# Single changes in a nanobody modelled against a KTSC domain-containing protein

## The starting design

The starting design is a 113-residue nanobody (VHH) directed at a KTSC domain-containing protein from Burkholderiaceae. All structures and binding effects here are computed from modelled interfaces, and none is measured.

Target, possibly one domain of the protein: MQPYRNVAGNSGVTAFEILRDGIRVRFADGRTYLYTYRESGRTHVEQMKQRARAGRGLSSYISQTHVPYADKTDRRHD

Starting design: QVQLVESGGGLVQPGRSLRLSCAASGYSISGNLFAWYRQAPGKQRELVASILGIDMTNYADSVKGRFTISRDNGKNTVYLQMNSLKPEDTAVYYCNVNGRGYWGQGTQVTVSS

Predicted starting complex, target first:
């Protein structure tokens, strides 16, 4: 995963990984969520990729739009 | 600057309930990840529960089914409802926002038979 820049300094997202048809997002509590075109919708995934690359707005997007995730890992991954 | 104030701890008998509150100041944005951690003497601080928005919640296995994290958007406050308390739940409970090295003072929970 690559680090989330957290430009505004007020996000709980720590890292992300861009996939062809999805995005993985890691949070400060150690949880990682997988969002895919199939489960989350293409529009949501592409909006999340834009915010992830920009380093701002990703956590707010997820919480405000209630993006459904495809999978959740309860352990931290490097 | 964000300030976090924990409250609601106390001494209770096993099987009883407590509700912890974490009042945050300096933030009103719902995009923040709030978490409760606990630390017992001689042990490492461990995650208890976390919440992003109103429905993206996570719990430690040891508290699933007994503890519920929630938030009140209007009061900028996060709650931890702790039911069916056990002596193993004895710890200082801390709230945290966004995983930073920023912690409240903590609130003591003691479960004693």
């Amino acid at each position: 995963m690559q680090p989330y820049r957290n430009v505004a300094g007020n996000s709980g997202v720590t890292a992300f990984e861009i996939l062809r048809d999805g995005i993985r997002v890691r949070f400060a509590d150690g949880r990682t969520y997988l969002y895919t075109y199939r489960e989350s919708g293409r529009t949501h995934v592409e909006q999340m990729k834009q915010r992830a690359r920009a380093g701002r707005g990703l956590s707010s997007y997820i919480s405000q739009t209630h993006v459904p995730y495809a999978d959740k890992t309860d352990r931290r991954h490097d | 600057q964000v300030q976090l104030v924990e409250s609601g701890g106390g001494l209770v008998q096993p099987g009883r309930s407590l509700r912890l509150s974490c009042a945050a100041s300096g933030y009103s944005i719902s995009g923040n990840l709030f978490a409760w951690y606990r630390q017992a003497p001689g042990k490492q601080r461990e995650l208890v529960a976390s919440i992003l928005g109103i429905d993206m919640t996570n719990y430690a296995d040891s508290v699933k089914g007994r503890f519920t994290i929630s938030r009140d958007n209007g009061k900028n406050t996060v709650y931890l409802q702790m039911n069916s308390l056990k002596p193993e739940d004895t710890a200082v409970y801390y709230c945290n926002v966004n995983g930073r090295g920023y912690w409240g003072q903590g609130t003591q929970v003691t479960v004693s038979s």

Numbering is sequential along each chain, not by an antibody scheme. Target residues are labelled as such, and the rest belong to the binder.

In CDR1, Y27 rests on target N10, the G31 backbone hydrogen-bonds to target S59, and L33 lies against target A28 and D29. Framework L47 and CDR2 S50 also meet target D29. The rest of the CDR2 contact, from L52, M56, N58 and Y59, covers target F27, R31, Y33, S63 and K72. In CDR3, N98 and R100 hydrogen-bond to the backbone of the target loop spanning G9 to G12.

Each mutant is made from, and compared with, the working design, meaning the best design up to that point.

## I54Y

I54, in CDR2, only grazes target H66. Against the target, I54Y makes for an essentially unchanged binder in the prediction. The tyrosine finds no lasting partner, which suggests that this position lies at the margin of the interface. The starting design remains the working design.

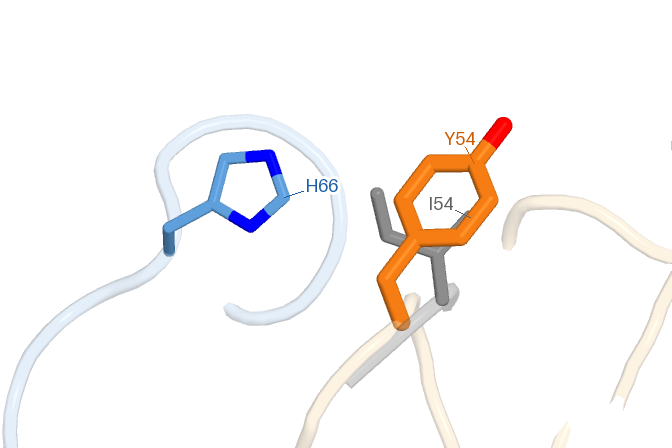
I54Y beside target H66, with the old side chain in gray, the new one in orange and the target's residues in blue. Here and below, any dashes link polar atoms that lie close in one sampled model; some don't hold up in repeat predictions, and the text doesn't count them.

## R100S

R100, in CDR3, hydrogen-bonds to the backbone of target G9. The predicted verdict on binding for R100S is an improvement, and the change is carried forward. Serine has no steady contact with the target, so the contacts do not explain the gain. Possibly the long, flexible arginine costs more to hold in place than its hydrogen bond returns.

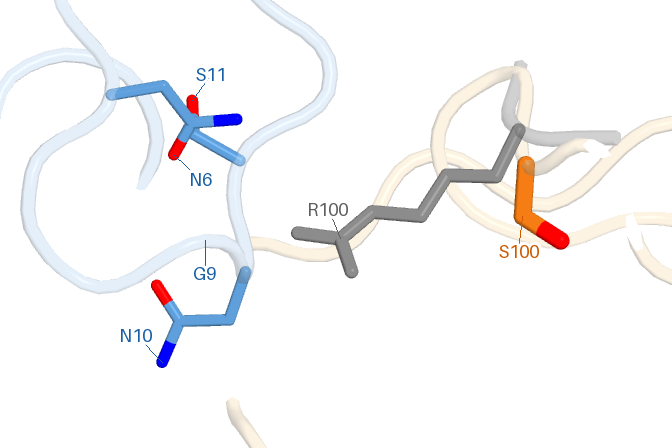
R100S near target N6, G9, N10 and S11.

## M56W

M56, in CDR2, lies against target F27, Y33 and I62, a largely hydrophobic patch. The M56W mutant is predicted to be a worse binder than the working design and is set aside.

Tryptophan touches the same residues, but contacts shift elsewhere. G31, N32 and L52 gain contacts with target G12, N10 and S59, respectively. N58 loses a hydrogen bond to target D29, and N98 loses its bond to the target N10 backbone and its packing on target G12. The double ring may be too bulky to fit without displacing the binder.

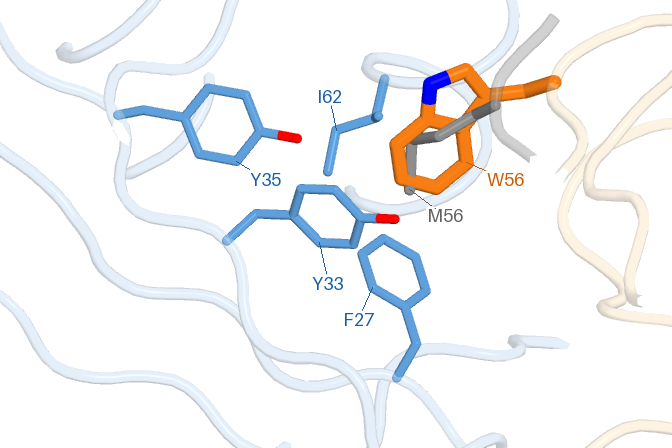
M56W among target F27, Y33, Y35 and I62.

## N58W

N58, in CDR2, hydrogen-bonds to target D29, Y33 and K72 and leans on target R31. With N58W, predicted binding goes down sharply, and asparagine stays.

Tryptophan still lies against target R31 and hydrogen-bonds to target D74, while L33 picks up target F27. However, the asparagine's hydrogen bonds are gone, as is the one from the Y59 backbone to target R31. A large ring appears to disrupt this polar network.

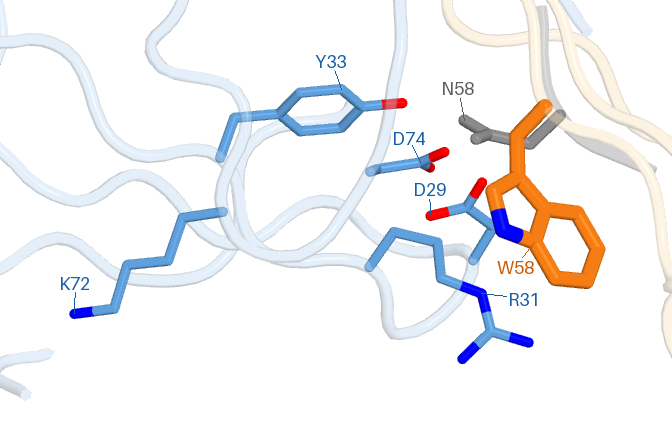
N58W with target D29, R31, Y33, K72 and D74.

## L33N

L33, in CDR1, sits against target G12, A28 and D29. In silico, the affinity of the L33N mutant falls far below that of the working design, which is retained. The mutant cannot be placed reliably on the target, so its contacts are unknown. Asparagine is close to leucine in size, which points to polarity as the problem: burying an amide means giving up its bonds to water.

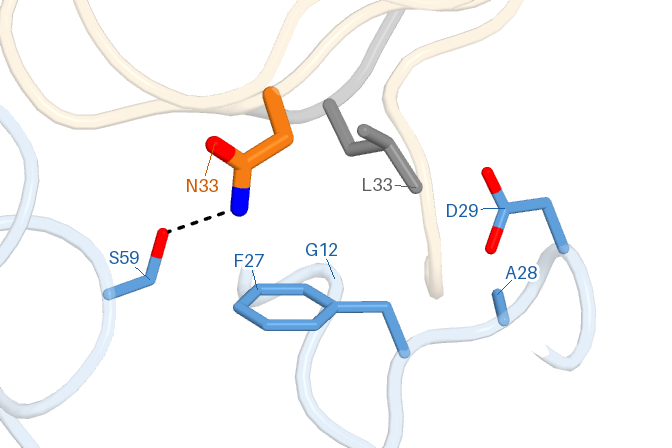
L33N with target G12, F27, A28, D29 and S59.

## I54Y in the R100S background

In the current working design, I54 of CDR2 has no steady contact with the target. In models of the complex, the I54Y mutant binds about as favorably as the working design and is not adopted. Tyrosine again engages nothing consistently, supporting the view that this side chain contributes little.

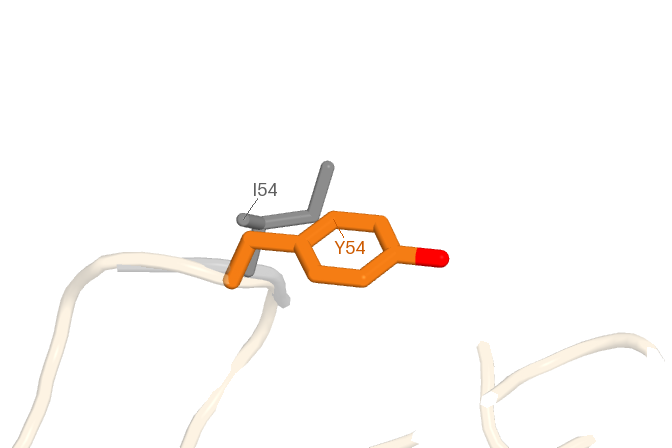
I54Y, with no target residue close enough to be drawn.

## L52P

L52, in CDR2, packs against target F27 and S63. Against the target, L52P makes for a far worse predicted binder and is dropped. No dependable binding pose emerges. Proline shortens the hydrophobic side chain, removes the backbone NH and restricts the loop's shape, and any of these could account for the loss.

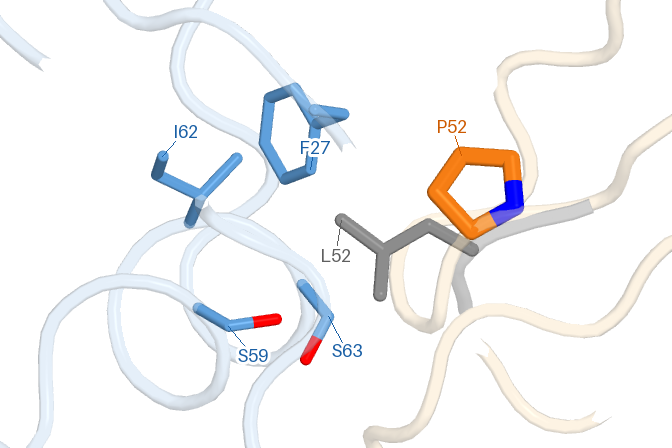
L52P laid onto the earlier design's pose, with target F27, S59, I62 and S63.

## Y59P

Y59, in CDR2, hydrogen-bonds to target R31 through its backbone. The computed verdict on Y59P is that binding worsens, so tyrosine stays. Proline preserves that bond, and D55 gains one to target H66, but N58 loses its bond to target D29. Proline may distort the neighboring backbone, although these modest shifts do not establish a cause.

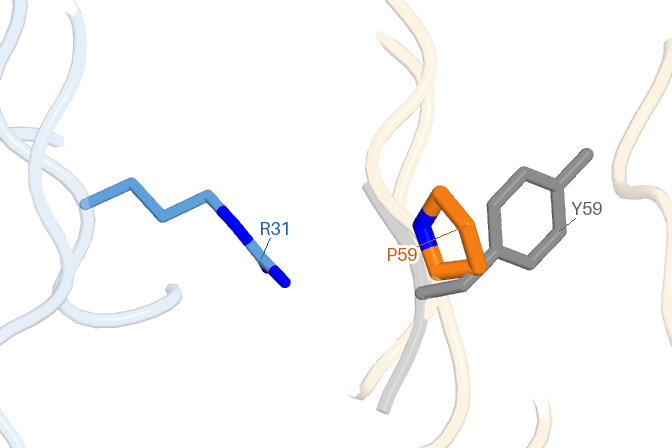
Y59P beside target R31.

## N58D

N58 in CDR2 bonds to target D29, Y33 and K72 while resting on target R31. The N58D mutant is expected to be a worse binder than the working design and is not kept.

Aspartate forms salt bridges with target R31 and K72 but gives up the hydrogen bonds to target D29 and Y33. Unlike an amide, a carboxylate cannot donate a hydrogen bond, and it brings negative charge near target D29. These costs plausibly outweigh the salt bridges.

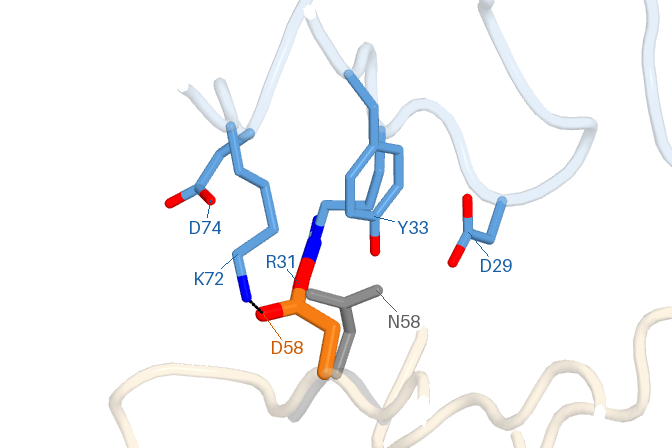
N58D with target D29, R31, Y33, K72 and D74.

## G99K

G99, in CDR3, makes only marginal contact with target A28. With G99K, modelled binding goes down, and glycine is retained. Lysine packs against target A28 but finds no steady partner for its charge. The position may have little room, or the loop may need backbone angles that glycine adopts most easily.

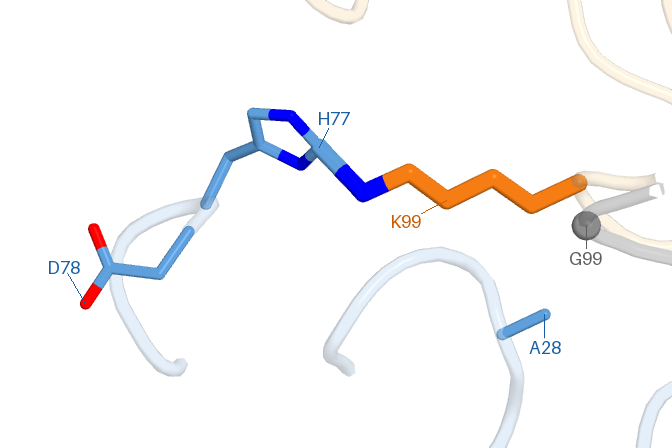
G99K near target A28, H77 and D78.

## M56F

M56 in CDR2 covers target F27, Y33 and I62. In silico, the affinity of the M56F mutant improves over that of the working design, and the change joins R100S.

Phenylalanine packs against target F27 and Y33. In CDR1, S30 now meets target S60 and Q64, and G31 forms a backbone-to-backbone hydrogen bond with target G12. The bonds from N58 to target D29 and from N98 to the target N10 backbone are lost, as with tryptophan, so those losses alone cannot explain the M56W result. A single rigid ring probably suits the aromatic patch without tryptophan's bulk.

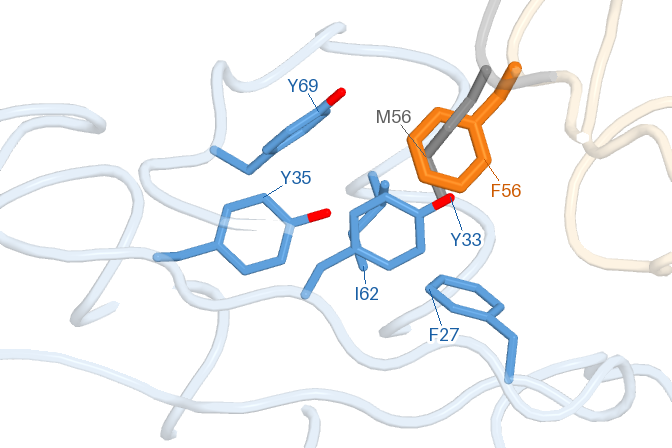
M56F among target F27, Y33, Y35, I62 and Y69.

## N58S

N58 in CDR2 now hydrogen-bonds to target R31, Y33 and K72 and packs on target R31. In models of the complex, the N58S mutant binds about as favorably as the working design, which keeps asparagine. Serine holds on to target R31 and K72 but loses target Y33. Taken with the tryptophan and aspartate results, this suggests that a small, neutral, polar side chain is what matters here.

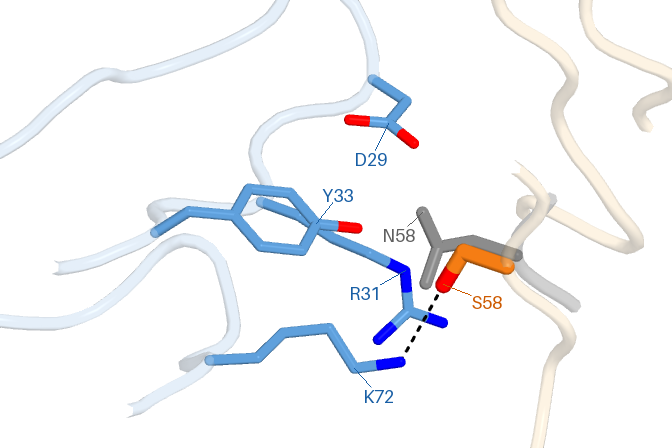
N58S with target D29, R31, Y33 and K72.

## L33V

L33 in CDR1 rests on target A28 and D29. Against the target, L33V makes for a much worse binder in the prediction and is discarded. The modelled pose is too uncertain to assign contacts. Valine is hydrophobic but shorter and branched next to the backbone, so this position seems to need reach as well as nonpolar character.

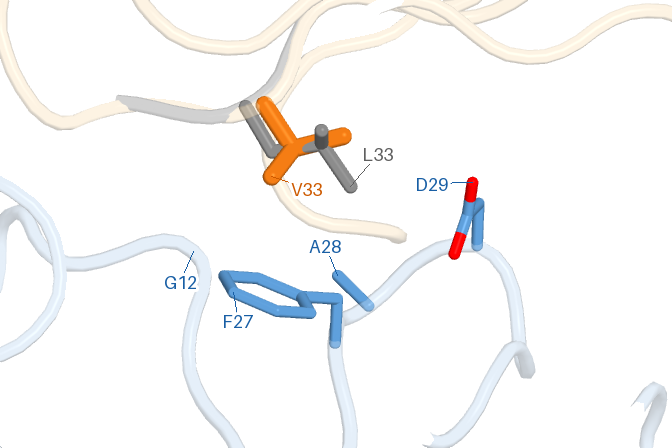
L33V with target G12, F27, A28 and D29.

## G99F

G99 in CDR3 just brushes target A28. The predicted verdict on G99F is that binding worsens greatly, and glycine again stays. The mutant settles into no reliable pose. Since a charged chain and an aromatic ring both fare worse, limited space or backbone geometry is a likelier explanation than charge.

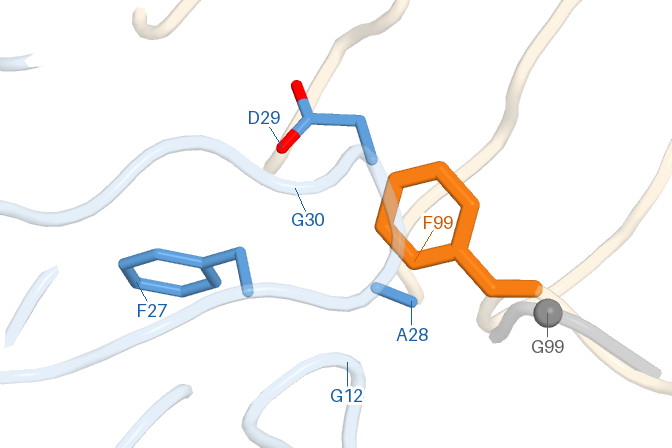
G99F laid onto the earlier design's pose, with target G12, F27, A28, D29 and G30.

## I29S

I29, in CDR1, has no steady contact with the target. The I29S mutant is predicted to be a better binder than the working design, and the change is carried forward with R100S+M56F.

Serine rests against target N10. S30 exchanges its packing on target S60 and Q64 for a hydrogen bond to target S63, the G31 backbone bonds to target S60, and N32 pairs backbone to backbone with target N10. The smaller residue apparently lets CDR1 settle against this polar surface, so much of the benefit may come through its neighbors.

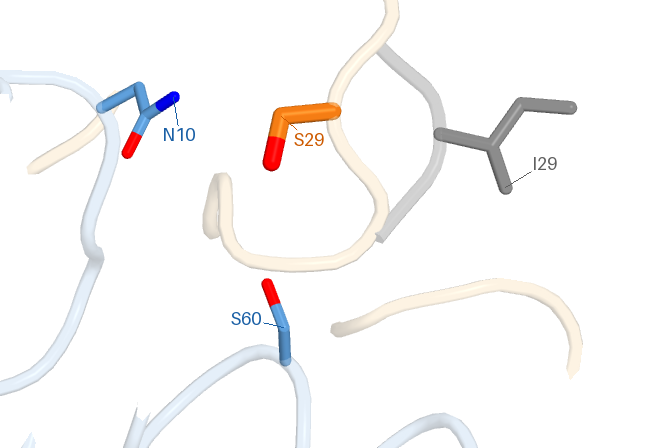
I29S near target N10 and S60, with the preceding binder laid onto the mutant's pose.

## N98L

N98, in CDR3, lies against target S11 and G12 and hydrogen-bonds to the backbone of the latter. With N98L, computed binding drops steeply, and the change is rejected. No trustworthy pose is found. Leucine is similar in size but cannot form side-chain hydrogen bonds, so it would probably leave the target loop's backbone without its polar partner.

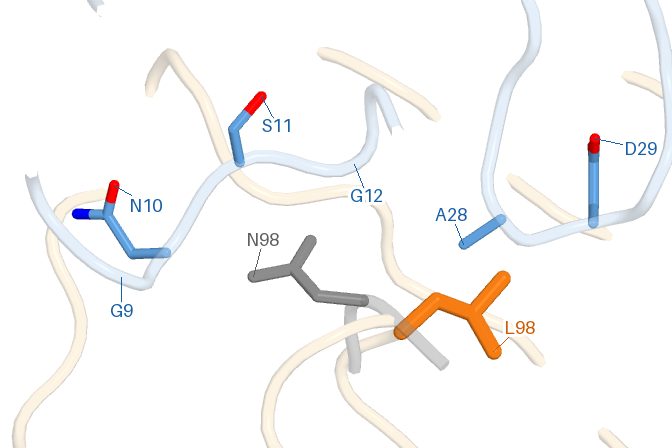
N98L with target G9, N10, S11, G12, A28 and D29.

## L33M

L33 in CDR1 packs against target A28 and D29. In silico, the affinity of the L33M mutant is on par with that of the working design, which keeps leucine. Methionine stays on target D29 and exchanges target A28 for F27. It seems to supply both the nonpolar character that asparagine lacks and the reach that valine lacks.

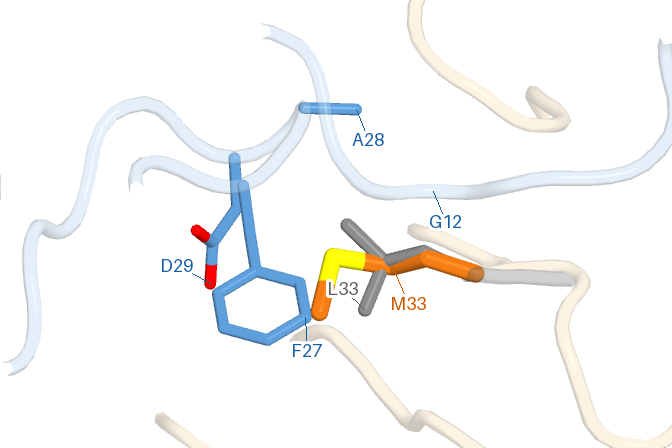
L33M with target G12, F27, A28 and D29.

## F56L

In the working design, F56 of CDR2 contacts target F27, Y33 and I62. In models of the complex, the F56L mutant binds less favorably, so phenylalanine stays.

Leucine touches target Y33 and Y69 but leaves target F27 and I62. N58 gains packing on target K72, while S29 loses target N10 and G31 loses its bonds to target G12 and S60. The smaller side chain probably underfills the patch, with effects that extend to CDR1.

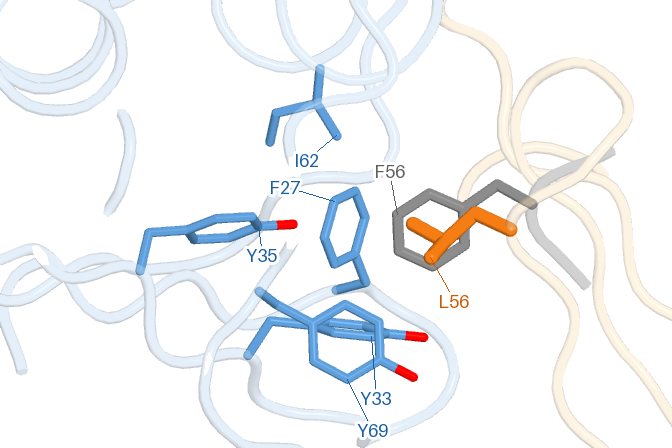
F56L among target F27, Y33, Y35, I62 and Y69.

## L33H

L33 in CDR1 lies on target A28 and D29. Against the target, L33H makes for a far worse predicted binder and is not adopted. Its placement is too uncertain to interpret. A rigid, polar ring presumably suits this spot poorly, consistent with only leucine and methionine being tolerated among the residues tried.

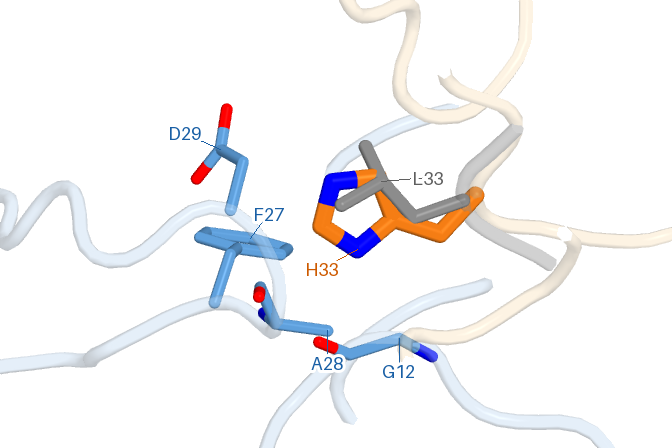
L33H laid onto the earlier design's pose, with target G12, F27, A28 and D29.

## The final design

The best design overall is I29S+M56F+R100S. It is predicted to bind far better than the starting design, and its interface is modelled with confidence.

Final design: QVQLVESGGGLVQPGRSLRLSCAASGYSSSGNLFAWYRQAPGKQRELVASILGIDFTNYADSVKGRFTISRDNGKNTVYLQMNSLKPEDTAVYYCNVNGSGYWGQGTQVTVSS

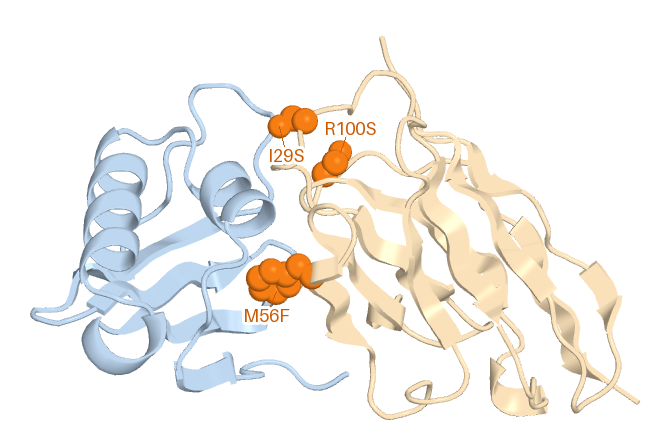
The whole final complex, with the target in pale blue, the binder in pale orange and the side chains that differ from the start as orange spheres.

## What the target wants from a binder

The predictions favor well-fitted hydrophobic side chains on and around target F27. Phenylalanine at binder position 56 covers target F27, Y33 and I62, with tryptophan apparently too large and methionine and leucine less effective. L52 packs on target F27 and S63. Position 33, over target A28 and D29, calls for leucine or methionine. L47 and S50 also contact target D29 but are untested.

Around this core, the predictions favor compact, neutral, polar residues. Asparagine or serine at 58 meets target R31 and K72, and asparagine at 98 bonds to the target G12 backbone. Serine at 29 accompanies a CDR1 arrangement that hydrogen-bonds to target N10 and G12 and to the helical target residues S59, S60, S63 and Q64. Glycine is preferred at 99 and serine over arginine at 100, while 54 accepts isoleucine or tyrosine.

The predictions argue against short or polar side chains at 33, bulk or negative charge at 58, leucine at 98, large side chains at 99, and proline at 52 or 59.